The target is a transcription elongation factor from Alphaproteobacteria, or possibly one domain of it. Its site combines a largely nonpolar helical face, edged with basic side chains, with neighboring strands and loops. The binder is a 64-residue minibinder that lays its second and third helices against this site.

Target sequence: MRSMSFAVVRELVLPNGRRADVVGLSPSGAIWIVEVKSCVDDFRVDQKWPEYMEFADALFFAVSPQFPQELLPAETGLMLADRYGGEIVREAPEERLAAARRKAMTLRFARAAAFSLQMLADPDIERA

Starting binder: MAKEKFEELRRLIDEVAERSPGDSGRAEPLNALRAFYAFFAENDDDVEDEDLEEFIRILRSVLS

Predicted starting complex, target first:
């Protein structure tokens, strides 16, 4: 995942209320969403995955090498991932975000990162 | 004005990174804030002052 020079935030809530598994921001400002699917049922119950495309330049599914890849939509990117890393096996078609949407997503990305730092700095907050 | 707050934000990000232990779990969020800074420094400097002030406040609280 990080081997592609993207900075990442995990479990980011999008403006439509959905939670993306991983959102990446590249040095050039590209925004990628990566949705992890652990099994076929995980994918089949998610009939709203196209909604992620509204908030990213590219959408990838990330699956294990054992996942039956032919069941995944052809119009997204595909990554094979295990506990040691990930590899892009199909590039995603890019649908460029409008400037206003890109700005909003980049700010949302940054807020989640700042909040993570705040939570790590105050380990007593969550015990209460 | 926003330019000055951008520079303050960069300094605060760097200071948090300097004070963070290598195993603190802060690398991912720090990297994300650096990417955010780089994007707006290069492409769009009309970020609202309120948003910049929020990030500055959070980073200052992390340092205190």
């Amino acid at each position: 995942m990080r081997s592609m020079s993207f900075a990442v935030v995990r479990e980011l809530v999008l403006p439509n209320g959905r939670r993306a598994d991983v959102v990446g921001l590249s040095p050039s400002g590209a925004i990628w969403i990566v949705e992890v699917k652990s099994c076929v049922d995980d994918f089949r119950v998610d009939q709203k995955w196209p909604e992620y495309m509204e908030f990213a330049d590219a959408l990838f599914f990330a699956v294990s090498p054992q996942f039956p890849q032919e069941l995944l939509p052809a119009e997204t990117g595909l990554m094979l991932a295990d506990r040691y890393g990930g590899e892009i096996v199909r590039e995603a078609p890019e649908e460029r975000l409008a400037a206003a949407r890109r700005k909003a997503m980049t700010l949302r990305f940054a807020r989640a990162a700042a909040f993570s730092l705040q939570m790590l700095a105050d380990p007593d907050i969550e015990r209460a | 004005m926003a330019k000055e707050k951008f520079e303050e934000l960069r300094r605060l990000i760097d200071e948090v990174a300097e004070r963070s232990p290598g195993d603190s779990g802060r690398a991912e969020p720090l990297n994300a804030l650096r990417a955010f800074y780089a994007f707006f420094a290069e492409n769009d400097d009309d970020v609202e002052d309120e948003d910049l002030e929020e990030f500055i406040r959070i980073l200052r609280s992390v340092l205190s």

Every structure and binding change here is a computed prediction, not an observation. Each step mutates the reference, meaning the best design so far. Binder residues are given by position, while names such as L117 belong to the target.

Step 1. Imagine A to L at position 35 and E to D at position 54. The alanine rests on L25, and the glutamate forms a salt bridge with R111. How would affinity compare?

Prediction: Lower than the reference, so neither mutation is kept. The leucine reaches A7, S26 and P27 as well as L25, and the aspartate retains the salt bridge. Position 39 loses R102, but the contacts do not clearly explain the decline.

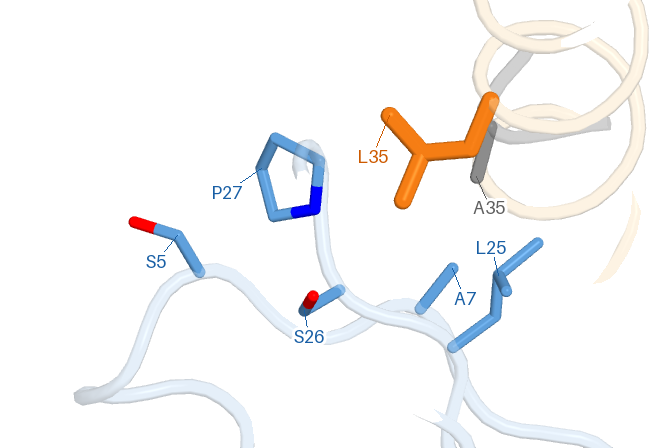
A to L at position 35 near A7, L25, S26 and P27, with the old side chain gray, the new one orange and target residues blue. In every panel, a dashed line is a polar contact in that particular model; the text counts only contacts that most of the models share.

Step 2. The asparagine at position 31 grazes A7, and the phenylalanine at 55 lies against L107, A110, R111 and A114. Do N to R at position 31 and F to L at position 55 tighten or loosen the complex?

Prediction: They tighten it, and this variant becomes the reference. The arginine settles against A7, while the smaller leucine keeps only A110 and R111. Arginine's longer reach may outweigh the lost packing, though either mutation could be responsible.

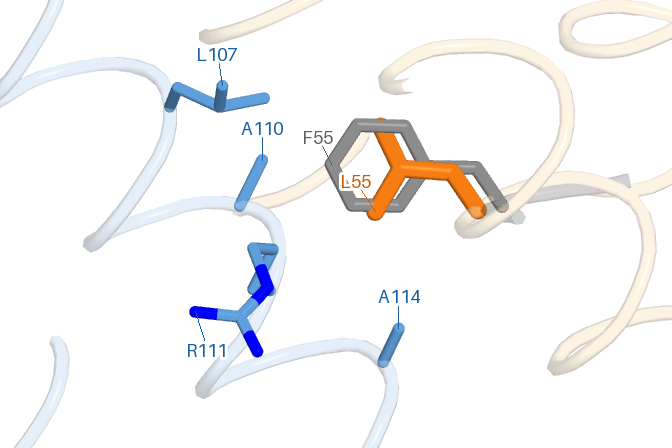
F to L at position 55, with L107, A110, R111 and A114.

Step 3. The loop aspartate at position 46 makes a backbone hydrogen bond to K103, and the valine at 62 sits on L117 and Q118. Is D to F at position 46 with V to E at position 62 an upgrade?

Prediction: No, a large downgrade. The backbone bond survives, but the glutamate hardly meets the target, and position 40 loses K103. A charge probably suits the patch around L117 poorly, and removing an acid near K103 may also cost something.

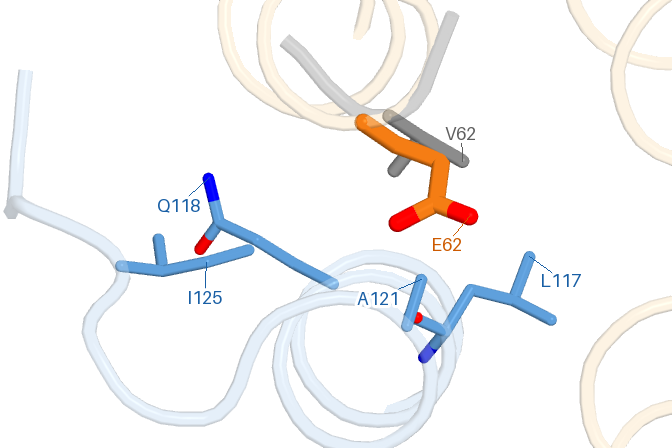
V to E at position 62, with L117, Q118 and A121.

Step 4. The leucine at position 30 contacts L117, and the isoleucine at 58 contacts A114 and Q118. If we swap in L to Y at position 30 and I to L at position 58, does the binder hold on differently?

Prediction: Yes, it loses much of its hold. The tyrosine finds no stable contact, and the new leucine keeps only A114. Position 16 picks up L117, but thinner packing along the target helix plausibly dominates.

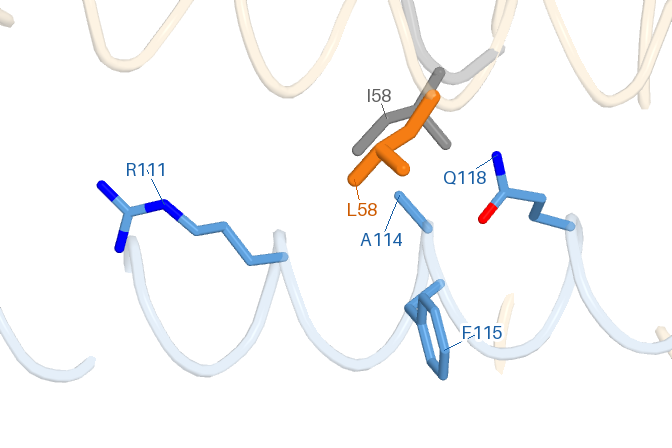
I to L at position 58, with A114 and Q118.

Step 5. The phenylalanine at position 39 meets S28, G29 and R102, and position 58 still covers A114 and Q118. After F to Y at position 39 and I to P at position 58, is binding more or less avid?

Prediction: More avid, it seems, and both mutations carry forward. The tyrosine keeps S28 and G29, the proline keeps both its partners, and position 62 regains A121. Proline usually strains a helix, so it may subtly reposition this one, but the contacts leave the cause open.

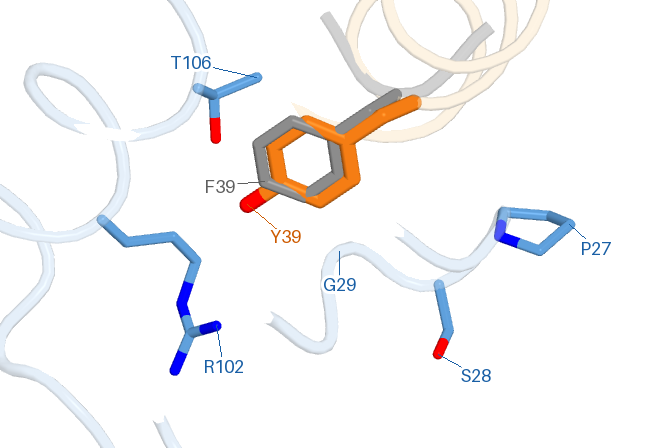
F to Y at position 39, with S28, G29 and R102.

Step 6. The alanine at position 35 rests on L25, and the loop valine at 47 only brushes K103 and L107. Is a variant with A to V at position 35 and V to L at position 47 worse at binding?

Prediction: No, it is better and becomes the reference. The valine adds A7, S26 and P27, position 39 gains P27, and position 47 stays peripheral. Fuller packing on the target's strands and loop is a likely reason. Leucine reaches the same residues in step 1, so either valine's compact shape or the accompanying mutations make the difference.

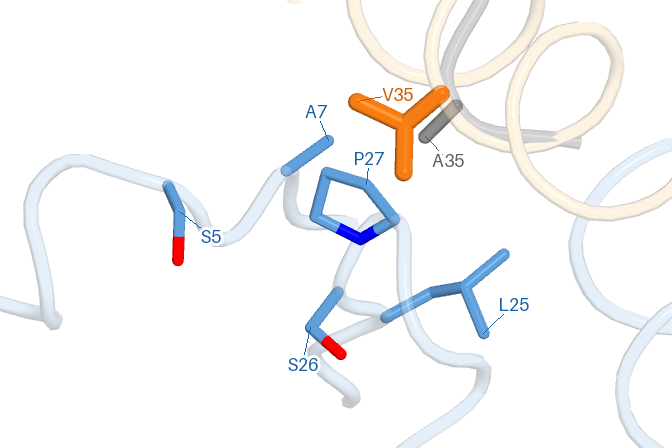
A to V at position 35, with A7, L25, S26 and P27.

Step 7. Imagine R to A at position 26 and S to R at position 61. The existing arginine leans on L117, and the serine hydrogen-bonds to Q118. How would affinity compare?

Prediction: Roughly unchanged, so the reference stands. The alanine only skims L117 and L120, and the new arginine skims Q118. The lost contacts appear dispensable, unless the two effects cancel.

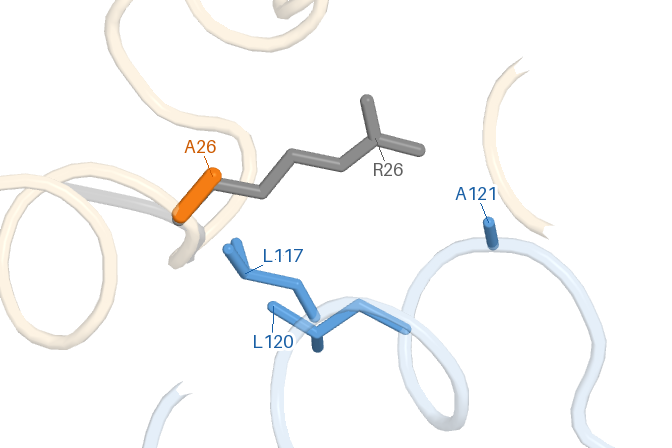
R to A at position 26, with L117, L120 and A121.

Step 8. The leucine at position 33 sits on A110 and A113, while the one at 47 is barely engaged. Do L to Y at position 33 and L to F at position 47 tighten or loosen the modelled complex?

Prediction: They loosen it greatly. The phenylalanine reaches L107, but the tyrosine leaves A110 for A113, A114 and L117, and positions 61 and 62 lose Q118. The ring may be too bulky for this alanine-lined surface.

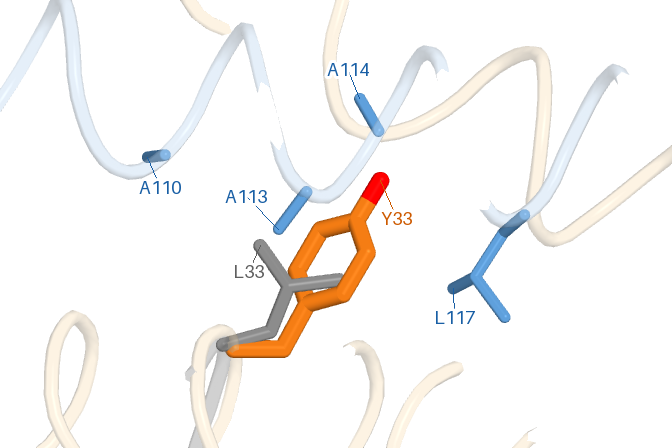
L to Y at position 33, with A110, A113, A114 and L117.

Step 9. The glutamate at position 28 lies on V8 and pairs with R10, position 30 touches L117, and position 61 bonds to Q118. Is combining E to D at position 28, L to M at position 30 and S to T at position 61 an upgrade?

Prediction: No, a downgrade. The methionine keeps L117, and the threonine touches Q118 without the hydrogen bond. The aspartate gives up V8 and R10 for a salt bridge with R2, suggesting that glutamate's extra length matters.

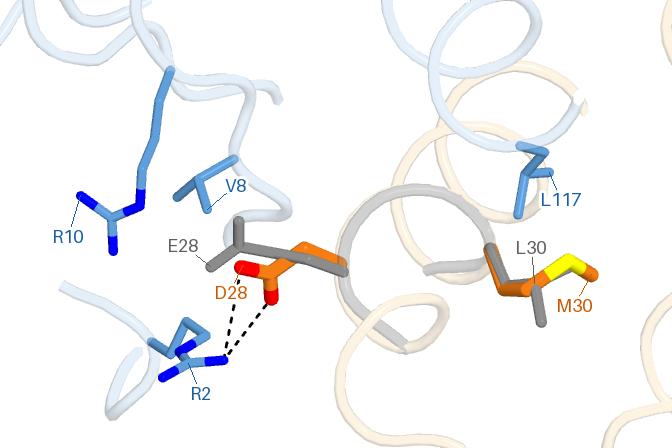
E to D at position 28 and L to M at position 30, with R2, V8, R10 and L117.

Step 10. Position 28 engages V8 and R10, and the phenylalanine at 36 spans T106, L107 and A110. If we swap in E to L at position 28 and F to L at position 36, does the hold change?

Prediction: Yes, it weakens sharply. Position 28 loses both partners, position 36 loses L107, and the arginine at 31 loses a hydrogen bond to the F6 backbone. Positions 35 and 39 also leave P27. Removing a charge pair and a broad ring together probably unsettles the second helix.

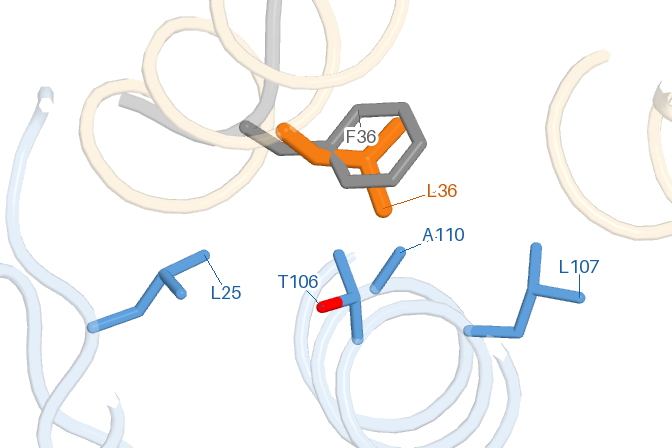
F to L at position 36, with T106, L107 and A110.

Step 11. Position 33 rests on A110 and A113, and the tyrosine at 39 meets P27, S28, G29 and T106. After L to R at position 33 and Y to F at position 39, is binding more or less avid?

Prediction: Far less avid, it seems. No reliable bound arrangement emerges, so new contacts cannot be read. Phenylalanine at 39 is tolerated in earlier designs, which casts suspicion on the charge placed against the target's alanines.

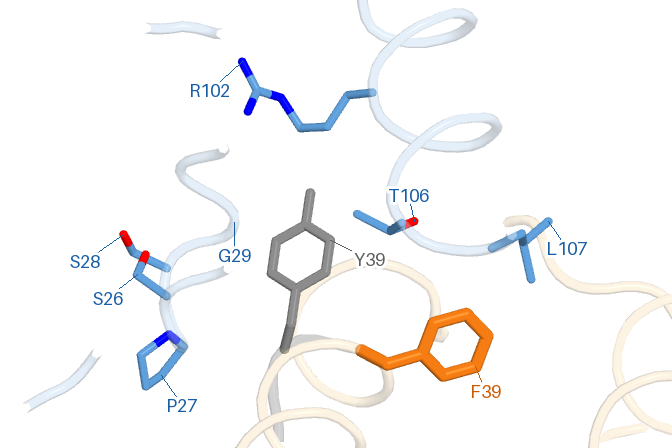
Y to F at position 39, laid onto the earlier design's pose, with P27, S28, G29 and T106.

Step 12. The glutamate at position 28 engages V8 and R10, and the one at 54 pairs with R111. Is a variant with E to D at position 28 and E to D at position 54 worse at binding?

Prediction: Yes, worse. Both salt bridges persist, but position 28 no longer reaches V8. Keeping the charge seems insufficient, perhaps because the shorter side chains fit less comfortably.

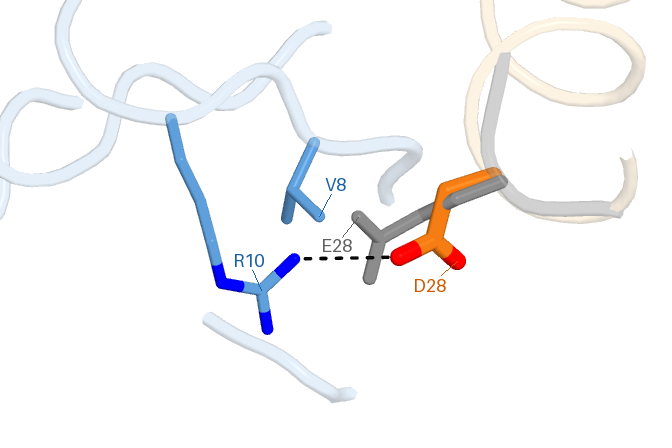
E to D at position 28, with V8 and R10.

Step 13. Imagine P to A at position 29 and V to A at position 35. The proline nestles against A113, S116 and L117, and the valine against A7, L25, S26 and P27. How would affinity compare?

Prediction: Lower than the reference. Position 29 loses S116, position 35 keeps only L25, and position 39 trades P27 for R102. The alanines probably leave space unfilled, consistent with step 6.

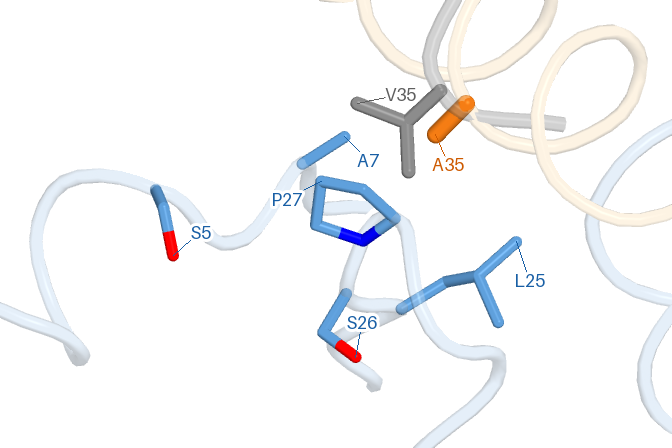
V to A at position 35, with A7, L25, S26 and P27.

Step 14. The arginine at position 31 lies on A7 and bonds to the backbone of M4 and F6, despite the like charge of R2 nearby. Position 33 covers A110 and A113. Do R to E at position 31 and L to A at position 33 tighten or loosen the complex?

Prediction: They loosen it markedly. Both new residues make only glancing contact, and position 36 slips off T106 and L107. Glutamate's side chain cannot donate those hydrogen bonds, and alanine likely leaves a gap, outweighing any attraction to R2.

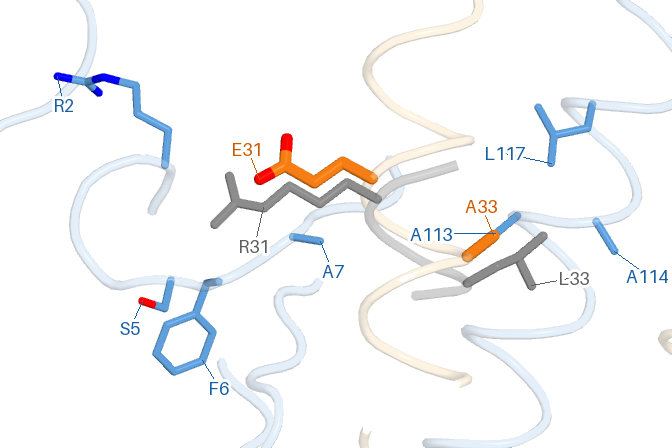
R to E at position 31 and L to A at position 33, with R2, F6, A7, A113 and L117.

Step 15. Position 28 engages V8 and R10, and position 29 meets A113, S116 and L117. Is E to D at position 28 with P to F at position 29 an upgrade?

Prediction: No, a downgrade. The phenylalanine keeps the proline's partners and adds L120, but the aspartate hardly reaches V8 or R10. Aspartate here again accompanies a loss, so the ring's own effect is unclear.

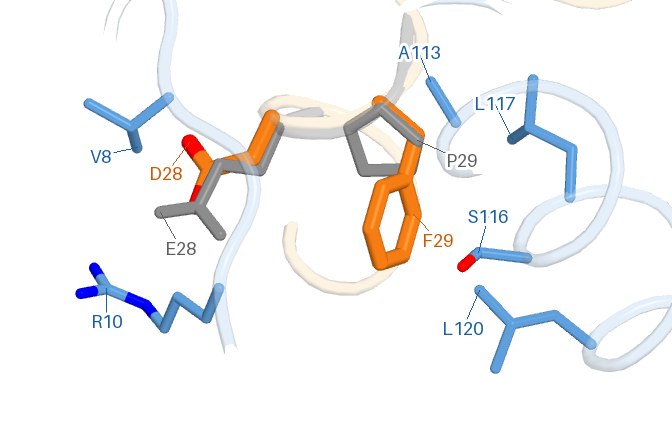
P to F at position 29 and E to D at position 28, with V8, R10, A113, S116, L117 and L120.

Step 16. Position 33 sits on A110 and A113, and the loop glutamate at 48 just grazes K103. If we swap in L to R at position 33 and E to V at position 48, does the hold change?

Prediction: Yes, it drops steeply, and the model cannot place the binder with confidence. Arginine at 33 is shared with step 11, strengthening the inference that this surface rejects a long, charged side chain.

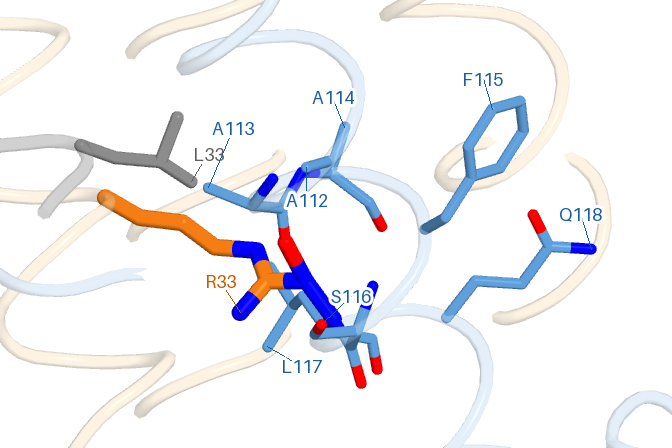
L to R at position 33, with A113, A114 and L117.

Step 17. Position 33 covers A110 and A113, and position 36 covers T106, L107 and A110. After L to Y at position 33 and F to Y at position 36, is binding more or less avid?

Prediction: Much less avid, it seems. Position 33 shifts as in step 8, and position 36 trades L107 for L25. Positions 30, 39 and 61 lose contacts too, as though the added bulk displaces the binder.

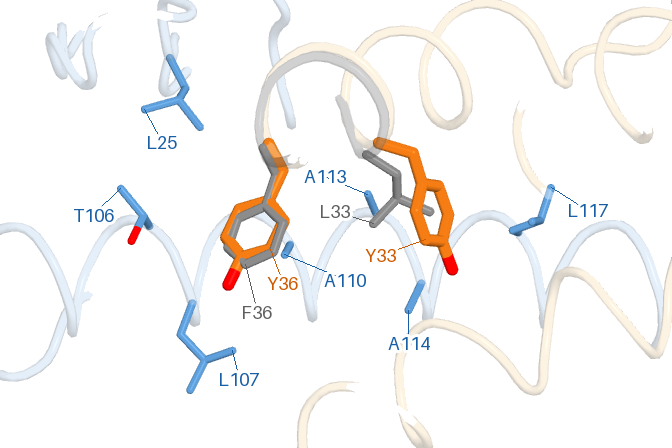
F to Y at position 36 and L to Y at position 33, with L25, T106, L107, A110, A113, A114 and L117.

Step 18. Position 26 leans on L117, the phenylalanine at 40 barely meets T106, and position 61 bonds to Q118. Is a variant with R to A at position 26, F to H at position 40 and S to R at position 61 worse at binding?

Prediction: No, it is better, and all three mutations are kept. The histidine hydrogen-bonds to T106, and position 47 settles on K103, while 26 and 61 make only light contact. Those two mutations are neutral together in step 7, so the gain points to histidine, probably by giving the threonine's hydroxyl a polar partner.

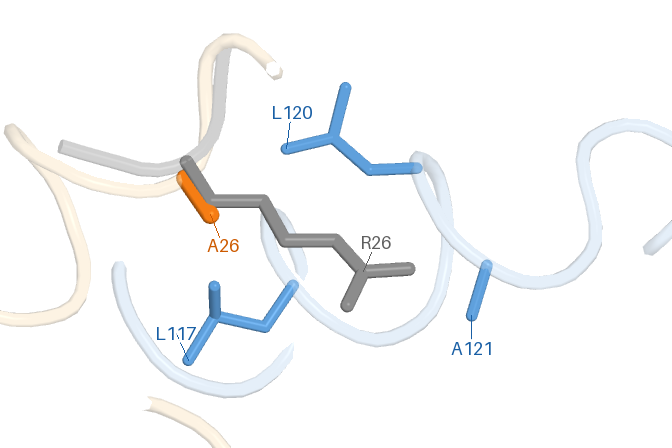
R to A at position 26, with L117, L120 and A121.

This variant, which carries the mutations of steps 2, 5, 6 and 18, is the best overall. It is predicted to bind far better than the start, with a confidently modelled interface.

Final binder: MAKEKFEELRRLIDEVAERSPGDSGAAEPLRALRVFYAYHAENDDDLEDEDLEELIRPLRRVLS

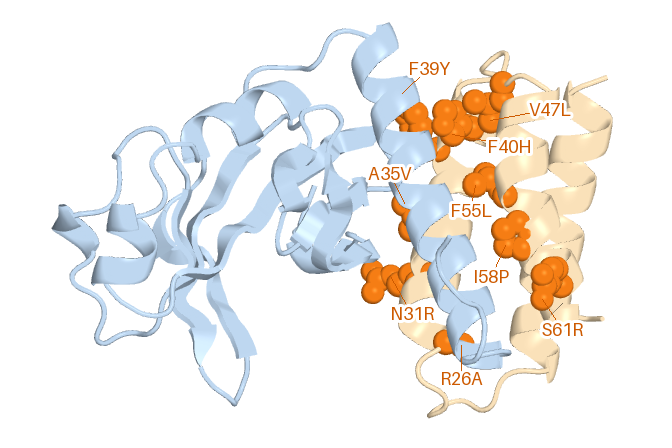
The final complex, with the target pale blue, the binder pale orange and side chains that differ from the start as orange spheres.

The predictions favor close-fitting nonpolar side chains along the target helix: leucine at 33 over A110, A113 and A114, phenylalanine at 36 across T106, L107 and A110, and proline at 29 and leucine at 30 against L117. Leucine at 55, proline at 58 and valine at 62 extend that cover, while valine at 35 and tyrosine at 39 fit against the target's strands and loop.

Around this core, they favor polar groups that reach a partner: glutamate at 28 for R10 and at 54 for R111, arginine at 31 for the backbone from M4 to F6, and histidine at 40 for T106. Positions 26 and 61 appear forgiving.

They disfavor charge, extra bulk or truncation at 33, an acid at 31 or 62, tyrosine at 30, shortened glutamates and the tested replacements for phenylalanine at 36. Because mutations are tested in combination, most of these preferences remain inferences, best supported where a pattern repeats, as at positions 28 and 33.